Designing a helical minibinder for a Nudix hydrolase

A small binder at this site has to fit a mixed surface, where acidic side chains lie beside aromatic and aliphatic ones on helices near the target's C terminus. Charged groups need water or a partner, while nonpolar groups favor burial. The target is a YffH/AdpP family nudix-type nucleoside diphosphatase, and the binder has 75 residues. Every structure and every change in binding here comes from prediction, not measurement.

Target sequence: MDFEEKTIKRQKIYKGNITEYEVFTVELPNGQEASREIVWHGDAAGVLAFKDDKLICVKQYRKPIERLSIELPCGLIEEGETADQAALRELEEETGYRALDLNYVTEFYNSPGFTNEKLYLYESEDLTQVEEPLDQDPDEFIEVVKLSYDQAWDLVDQGLINDSKTIFALYYWQLKLAKGD

Starting binder: SRGSDGVITSEEHEVLARLVKRALKEGDPEARAQAIAFARQLIARAEADPGVPNRPRDRRMHELARLMLEYLEAQ

In silico complex, binder last:
């Protein structure tokens, strides 16, 4: 069976600074029409950054879930930037740590049912703290937290770590510990 | 602070993790033997406690110790 849903028409609903919302009419494999609500989004890069056997995370408010969230440092890949360049820049901007190495871990779509946002994840175990950290954007309020493996999982139990990339990172960390990495 | 330690304490986990690293990354056969013995001890303690599956930290530490033993024995 050809699963492709061919575009019949598309309507732009809203274009913001970060996202664009469109509604598509598509032809299903059985020939019937359906609606697809799509949020176009740029790609992002994040870092599993380890210092002194602790994972460097950031704490911030997430408006869509209306609560505090503790997550990997992560941000949009800018025009002209590669994913690893974005990962390095976002780590420094959000945490004040500069990675001296970066290793690719994985990439995935965050929610392909409605958005094309793709996330690239990198790892670093060789960090230095910069003396003059980059200023945060005026509308960003971010606190750095350093978590042992136990502390990170306690935060999952409390619901403060509750996003997919950070939960993935904790299972990735479990495997690293099991392999002696 | 350590907080409330479970069936496998944070200190015990750190000791096992260090032995595992020496065994698997440095190829130290004495560390490997010590890691296997200690992992088995911690696993046996966790499995003797029927409450471990219902306490998230204890369950996770038991699972990690079992994974560590699996990789040690695959060498």
């Amino acid at each position: 069976m050809d699963f492709e849903e061919k575009t019949i028409k598309r309507q732009k609903i809203y274009k913001g600074n970060i996202t664009e919302y469109e509604v598509f009419t598509v032809e299903l494999p059985n020939g019937q029409e359906a609606s697809r609500e799509i949020v176009w989004h740029g790609d992002a890069a994040g870092v599993l950054a380890f210092k002194d056997d602790k994972l460097i995370c950031v704490k911030q408010y997430r408006k869509p879930i209306e609560r505090l969230s503790i997550e990997l440092p992560c941000g949009l890949i800018e025009e002209g930037e590669t994913a690893d360049q974005a990962a390095l820049r976002e780590l420094e901007e959000e945490t004040g740590y500069r990675a001296l190495d970066l290793n690719y871990v994985t990439e995935f779509y965050n929610s392909p049912g409605f958005t094309n946002e793709k996330l690239y994840l990198y790892e670093s175990e060789d960090l230095t703290q910069v003396e003059e950290p980059l200023d945060q954007d005026p509308d960003e309020f971010i606190e750095v937290v350093k978590l042992s493996y136990d502390q990170a999982w306690d935060l999952v139990d409390q619901g403060l770590i509750n996003d997919s990339k950070t939960i993935f990172a904790l299972y990735y960390w479990q495997l690293k510990l099991a392999k002696g990495d | 602070s350590r907080g409330s330690d479970g069936v496998i304490t944070s200190e015990e986990h750190e000791v096992l993790a260090r032995l595992v690293k020496r065994a698997l990354k440095e190829g130290d056969p004495e560390a490997r033997a010590q890691a296997i013995a200690f992992a088995r001890q911690l696993i046996a303690r966790a499995e003797a406690d029927p409450g471990v599956p219902n306490r998230p930290r204890d369950r996770r530490m038991h699972e990690l110790a079992r994974l560590m033993l699996e990789y040690l024995e695959a060498q």

The binder meets the target with its first and third helices. Each variant is compared with the template, the best design so far. Mutations are always in the binder.

Q: What does Lys21Thr/Glu63Tyr do? Lys21, in the first helix, rests on target Gly180, and Glu63, in the third, grazes target Gln174.

A: It brings a large predicted loss and is dropped. The model cannot place the binder reliably, so neither mutation can be singled out.

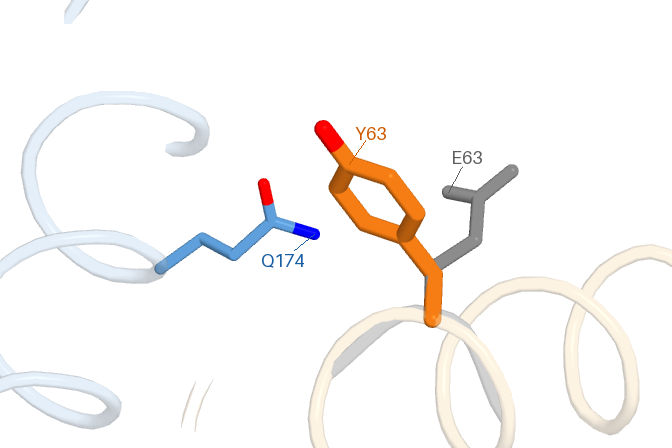
Glu63Tyr overlaid on the template pose near target Gln174, with the old side chain gray, the new one orange and target residues blue. These views use one predicted model apiece and draw its polar contacts as dashes; some don't hold up in repeat predictions, and the text doesn't count them.

Q: How does Lys21Tyr fare, changing only the lysine that lies against target Gly180?

A: It is predicted to bind worse, and Lys21 stays. No dependable pose emerges. A long, flexible cation may suit the target's acidic chain end better than a rigid ring does.

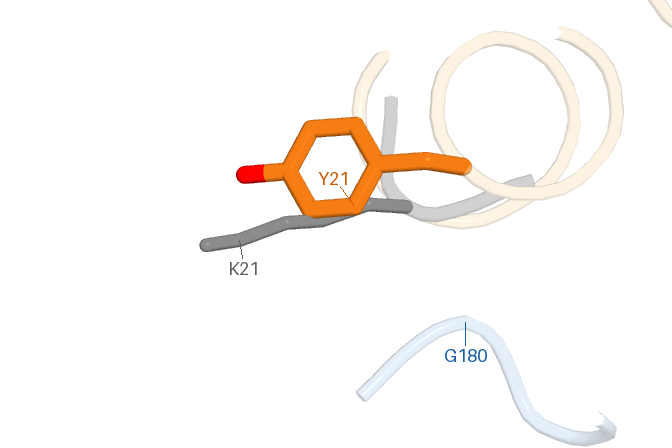
Lys21Tyr beside target Gly180.

Q: Tyr71, in the third helix, lies across target Leu175, Ala178 and Lys179. What happens with Tyr71Glu?

A: Predicted binding is essentially unchanged, so the template stands. Glutamate keeps Ala178 and Lys179 but loses Leu175. Attraction to the lysine may offset the lost packing, though no salt bridge appears.

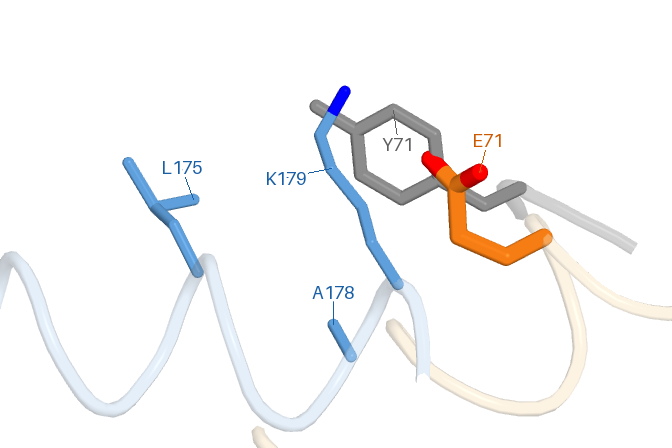
Tyr71Glu with target Leu175, Ala178 and Lys179.

Q: Glu63 only brushes target Gln174. What follows from Glu63Gln?

A: The variant is predicted to bind better and becomes the template. Gln63 has no steady contact, so the reason is probably indirect. Removing a negative charge at little change in size may help next to an acidic target.

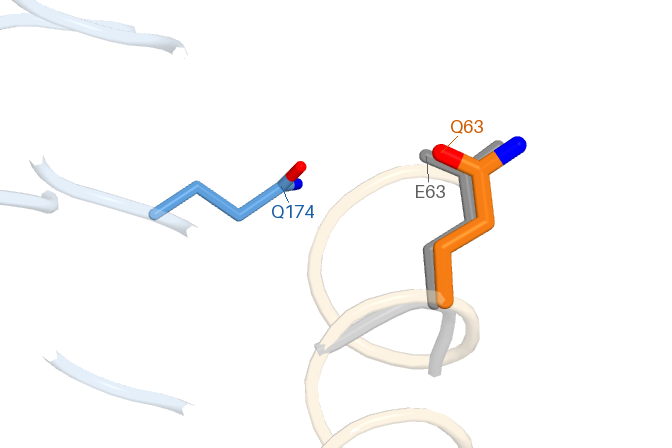
Glu63Gln near target Gln174.

Q: Ala17, in the first helix, has no lasting contact with the target. What is the effect of Ala17Ile?

A: This is a predicted gain, and it is carried forward. Ile17 packs against target Leu177. The larger, branched side chain likely covers nonpolar surface that alanine cannot reach.

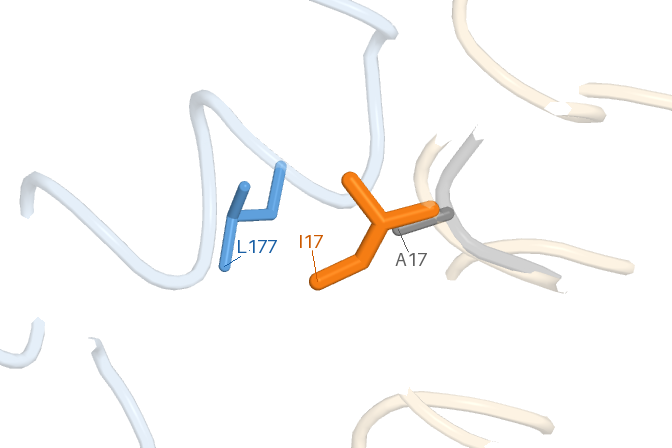
Ala17Ile with target Leu177.

Q: What about Arg2His, at a loop residue that skims target Asp154?

A: The prediction hardly moves, and Arg2 is retained. Histidine makes no steady contact, which suggests that the arginine's glancing touch contributes little.

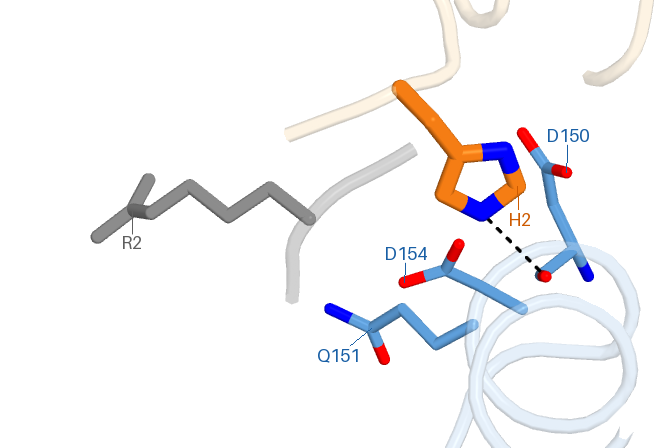
Arg2His, with the old binder overlaid on the new pose, near target Asp150, Gln151 and Asp154.

Q: In the third helix, Arg60 lies on target Trp153 and forms a salt bridge with Asp157, while Leu64 meets target Tyr149, Leu177 and Ala178. How does Arg60Gln/Leu64Lys compare?

A: It is predicted to bind far more weakly and is set aside. No reliable pose is found. Giving up an ion pair and putting a charge into a nonpolar patch could each be costly, and this variant cannot separate them.

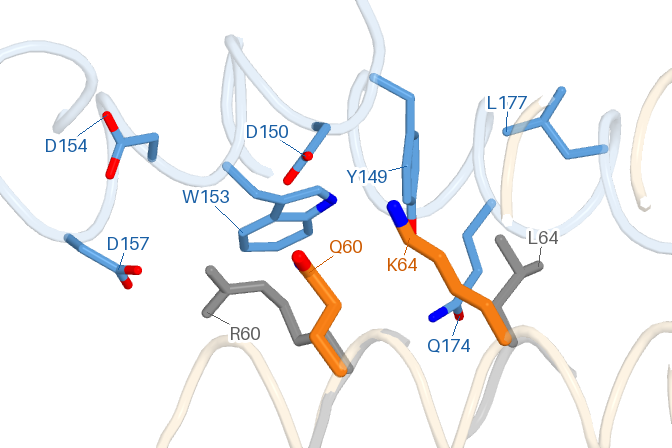
Arg60Gln/Leu64Lys overlaid on the template pose, with target residues including Tyr149, Trp153, Asp157 and Leu177.

Q: Lys25, in the first helix, now just grazes target Glu125 and Gly180, and Arg57, in the third, forms a salt bridge with target Asp150. What does Lys25Pro/Arg57Glu do?

A: The pair is computed to be strongly unfavorable and is not kept. The binder adopts a different pose, with Pro25 on target Gln129 and Glu131 and no steady partner for Glu57. Repulsion from Asp150, distortion of the helix by proline, or both may be responsible.

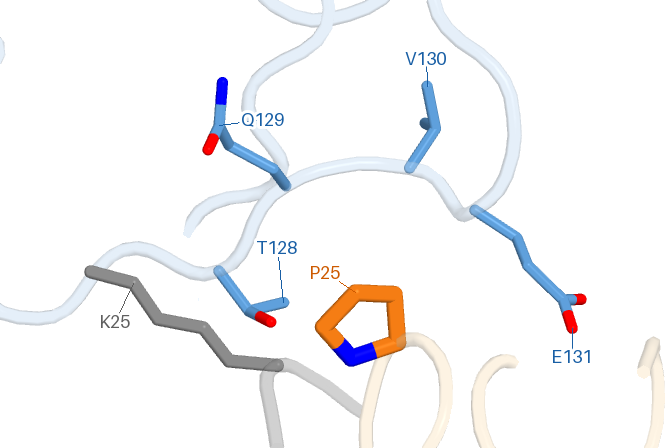
Lys25Pro, with the old binder overlaid on the new pose, near target Thr128, Gln129, Val130 and Glu131.

Q: His13, in the first helix, packs against target Tyr149, whereas Ala33, in the second, has no steady contact. What comes of His13Leu/Ala33Glu?

A: The variant is predicted to bind more tightly, and both mutations enter the template. Leu13 only brushes Tyr149 and Glu33 gains no partner, so the contacts explain neither the gain nor which mutation supplies it.

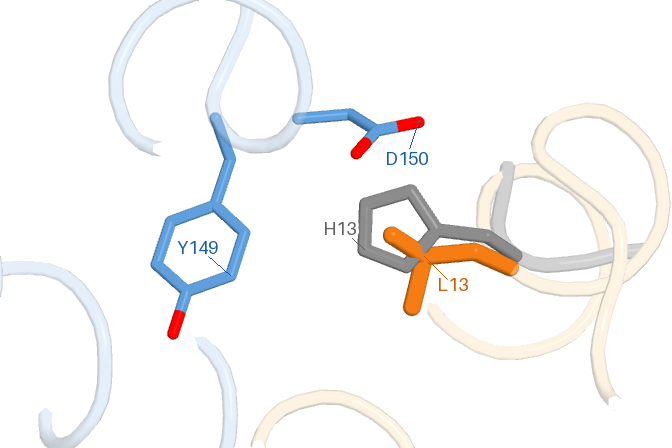
His13Leu with target Tyr149 and Asp150.

Q: What happens with Arg60Ile, at the residue spanning target Trp153 and Asp157?

A: The result is a large predicted loss, and Arg60 stays. The binder can no longer be placed with confidence. Arginine can both lie against an aromatic ring and pair with a carboxylate, a combination that isoleucine and the earlier glutamine lack. This mutation alone suffices for a large predicted loss, so the cost of Leu64Lys remains unknown.

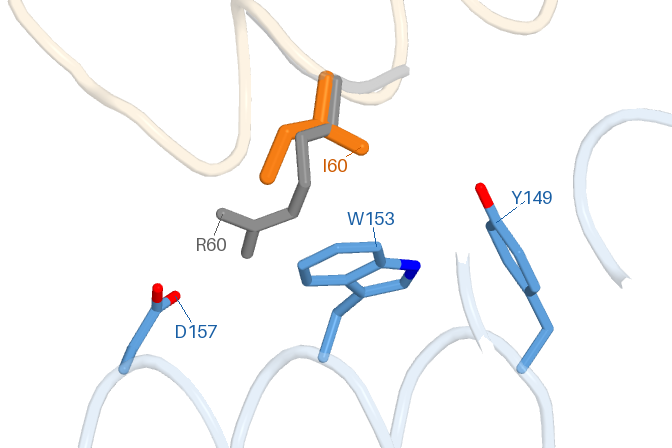
Arg60Ile overlaid on the template pose, with target Tyr149, Trp153 and Asp157.

Q: Neither Val7, in a loop, nor Phe38, in the second helix, steadily touches the target. How does Val7Ile/Phe38Met fare?

A: It is computed to be favorable and becomes the template. Neither new residue reaches the target, but contacts shift elsewhere. Binder Leu13, Leu24 and Leu67 gain packing on target Asp150, Gly180 and Gln174, respectively. Binder Met61 loses Asp150, and Leu64 loses Tyr149 and Leu177. The helices may be settling differently, though the credit cannot be divided between the mutations.

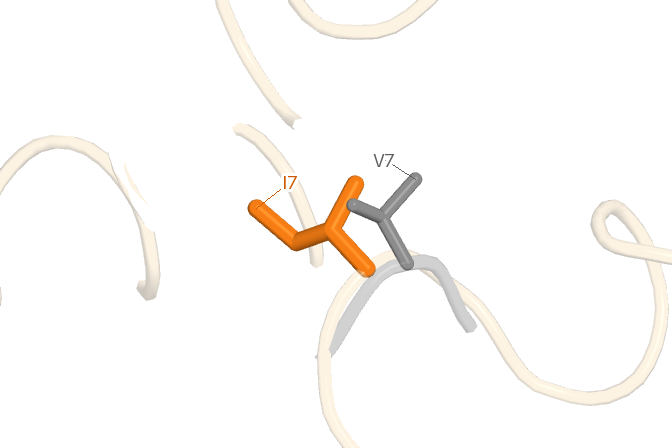
Val7Ile, with no target residue close enough to be drawn.

Q: In the first helix, Arg18 has no steady partner and Lys21 rests on target Gly180. What does Arg18Ser/Lys21Arg change?

A: Predicted binding stays about level, and the template is unchanged. Ser18 makes no steady contact, while Arg21 keeps Gly180 and adds a salt bridge to target Asp53. An exposed ion pair may earn little over hydration, or the two mutations may cancel.

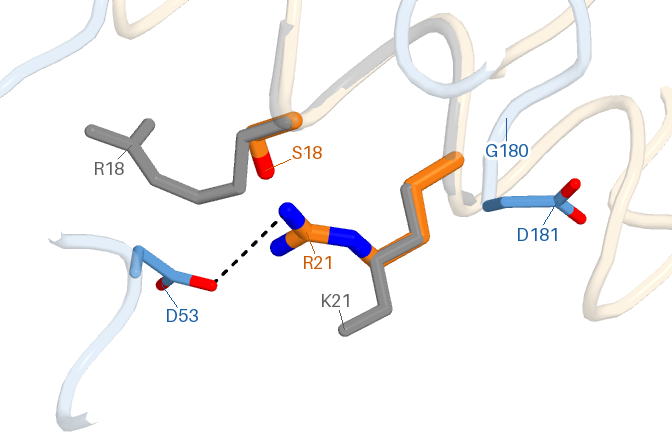
Arg18Ser/Lys21Arg with target Asp53, Gly180 and Asp181.

Q: Arg57 pairs with target Asp150, and Gln63 currently skims target Gln174. What follows from Arg57Tyr/Gln63Trp?

A: This variant is predicted to bind much worse and is discarded. It has no trustworthy pose. Losing the salt bridge and crowding position 63 are both plausible causes, since each echoes an earlier double mutation with a large predicted loss.

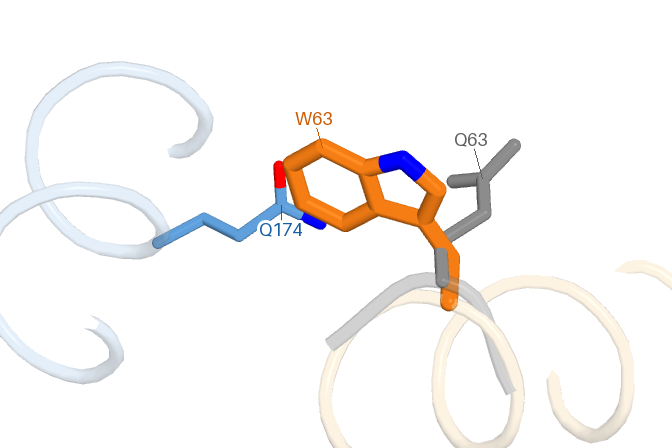
Gln63Trp overlaid on the template pose near target Gln174.

Q: Lys21 lies against target Gly180, which Lys25 only brushes. How does Lys21Arg/Lys25Tyr compare?

A: It is computed to be unfavorable, so both lysines remain. Arg21 again bridges to target Asp53 but no longer packs on Gly180, which Tyr25 merely grazes. The earlier Arg21 variant was neutral, so losing the charge at position 25 is a suspect, though not an isolated one.

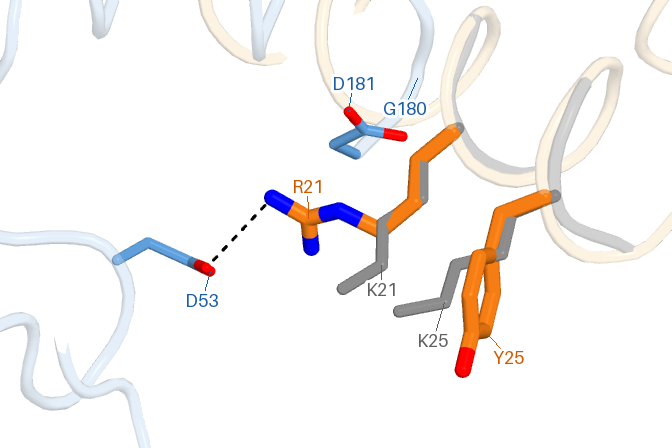
Lys21Arg/Lys25Tyr with target Asp53, Gly180 and Asp181.

Q: In the first helix, Ser10 hydrogen-bonds to target Asp150, and Leu24 packs against target Lys179 and Gly180. What is the effect of Ser10Lys/Leu24Trp?

A: There is a predicted loss, and neither mutation is adopted. Lys10 loses the hydrogen bond and only skims Asp150, while Trp24 keeps leucine's partners. Binder Lys21 gains a salt bridge to target Asp53, and Lys25 packs on target Asp181. These additions apparently cannot offset the missing hydrogen bond, the extra bulk, or both.

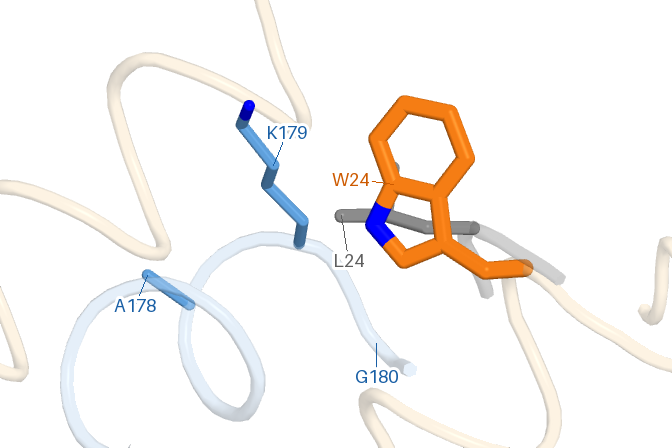
Leu24Trp with target Ala178, Lys179 and Gly180.

Q: What does Tyr71Lys do to a residue that covers target Leu175, Ala178 and Lys179?

A: The variant is predicted to bind more weakly, and Tyr71 stays. Lysine holds only Ala178. Glutamate was tolerated here on an earlier template, so repulsion from Lys179 is a likelier explanation than loss of the ring alone.

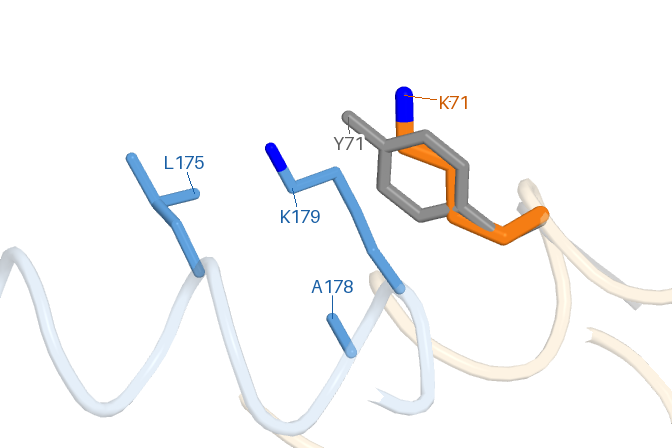
Tyr71Lys with target Leu175, Ala178 and Lys179.

Q: Leu67, in the third helix, packs against target Gln174. What comes of Leu67His?

A: It is predicted to bind worse and is left out. His67 only grazes Gln174 and Ala178. The flat, polar ring probably fits this surface less closely than leucine.

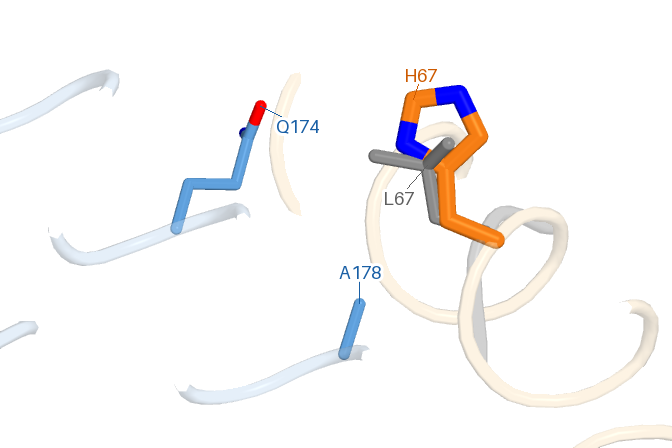
Leu67His with target Gln174 and Ala178.

Q: Ser4, in the N-terminal loop, has no steady target contact. How does Ser4Arg fare?

A: No real change is predicted, so Ser4 remains. Arginine also finds no partner, and added charge this far from the interface seems to matter little.

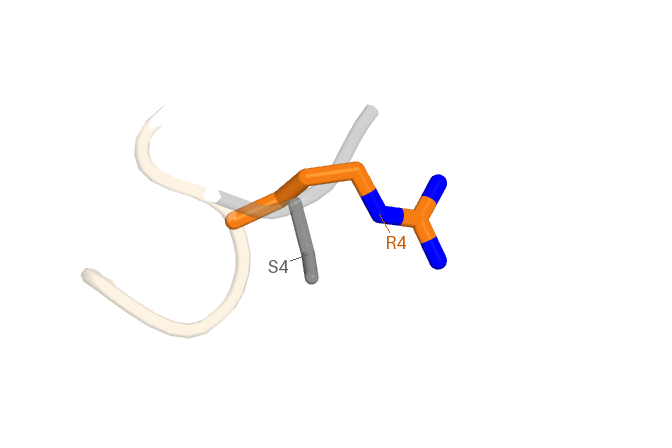
Ser4Arg, with no target residue near enough to be drawn.

The best design overall carries Val7Ile/His13Leu/Ala17Ile/Ala33Glu/Phe38Met/Glu63Gln. It is predicted to bind far better than the starting binder, and its interface is modelled with confidence.

Final binder: SRGSDGIITSEELEVLIRLVKRALKEGDPEAREQAIAMARQLIARAEADPGVPNRPRDRRMHQLARLMLEYLEAQ

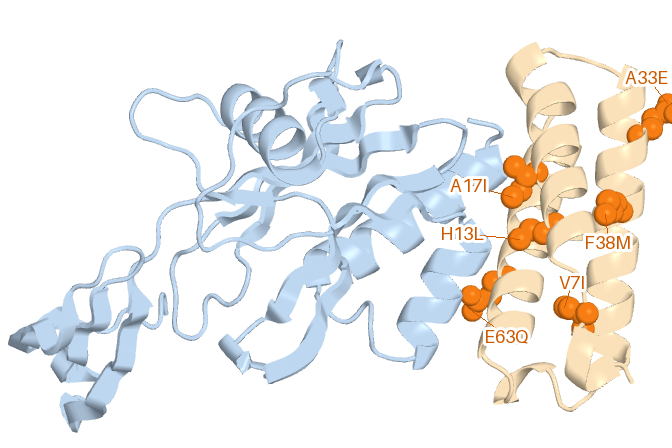
The final complex, with the target pale blue, the binder pale orange and the side chains that differ from the start as orange spheres.

The predictions favor a binder that pairs with the target's aspartates and covers its last helix with nonpolar side chains. The clearest preference is for arginine at binder position 60, against target Trp153 and Asp157. Target Asp150 takes a salt bridge from binder Arg57 and a hydrogen bond from Ser10, with Leu13 alongside, although these positions change only in double mutations.

Along the last helix, the predictions favor binder Ile17 against target Leu177 and Leu67 against target Gln174. Binder Leu24, Leu64 and Met68 complete the packing from target Leu177 to Gly180, though none is tested alone. Position 71 accepts tyrosine or glutamate, position 21 appears to suit a long cation, and position 63 is best served by neutral glutamine among the residues tried.

The predictions argue against isoleucine at binder position 60, tyrosine at 21, histidine at 67 and lysine at 71. With less certainty, they also disfavor removing the charge at 25 or 57 and placing large aromatics at 63. An extra salt bridge to target Asp53 comes with no predicted gain in any variant that forms it.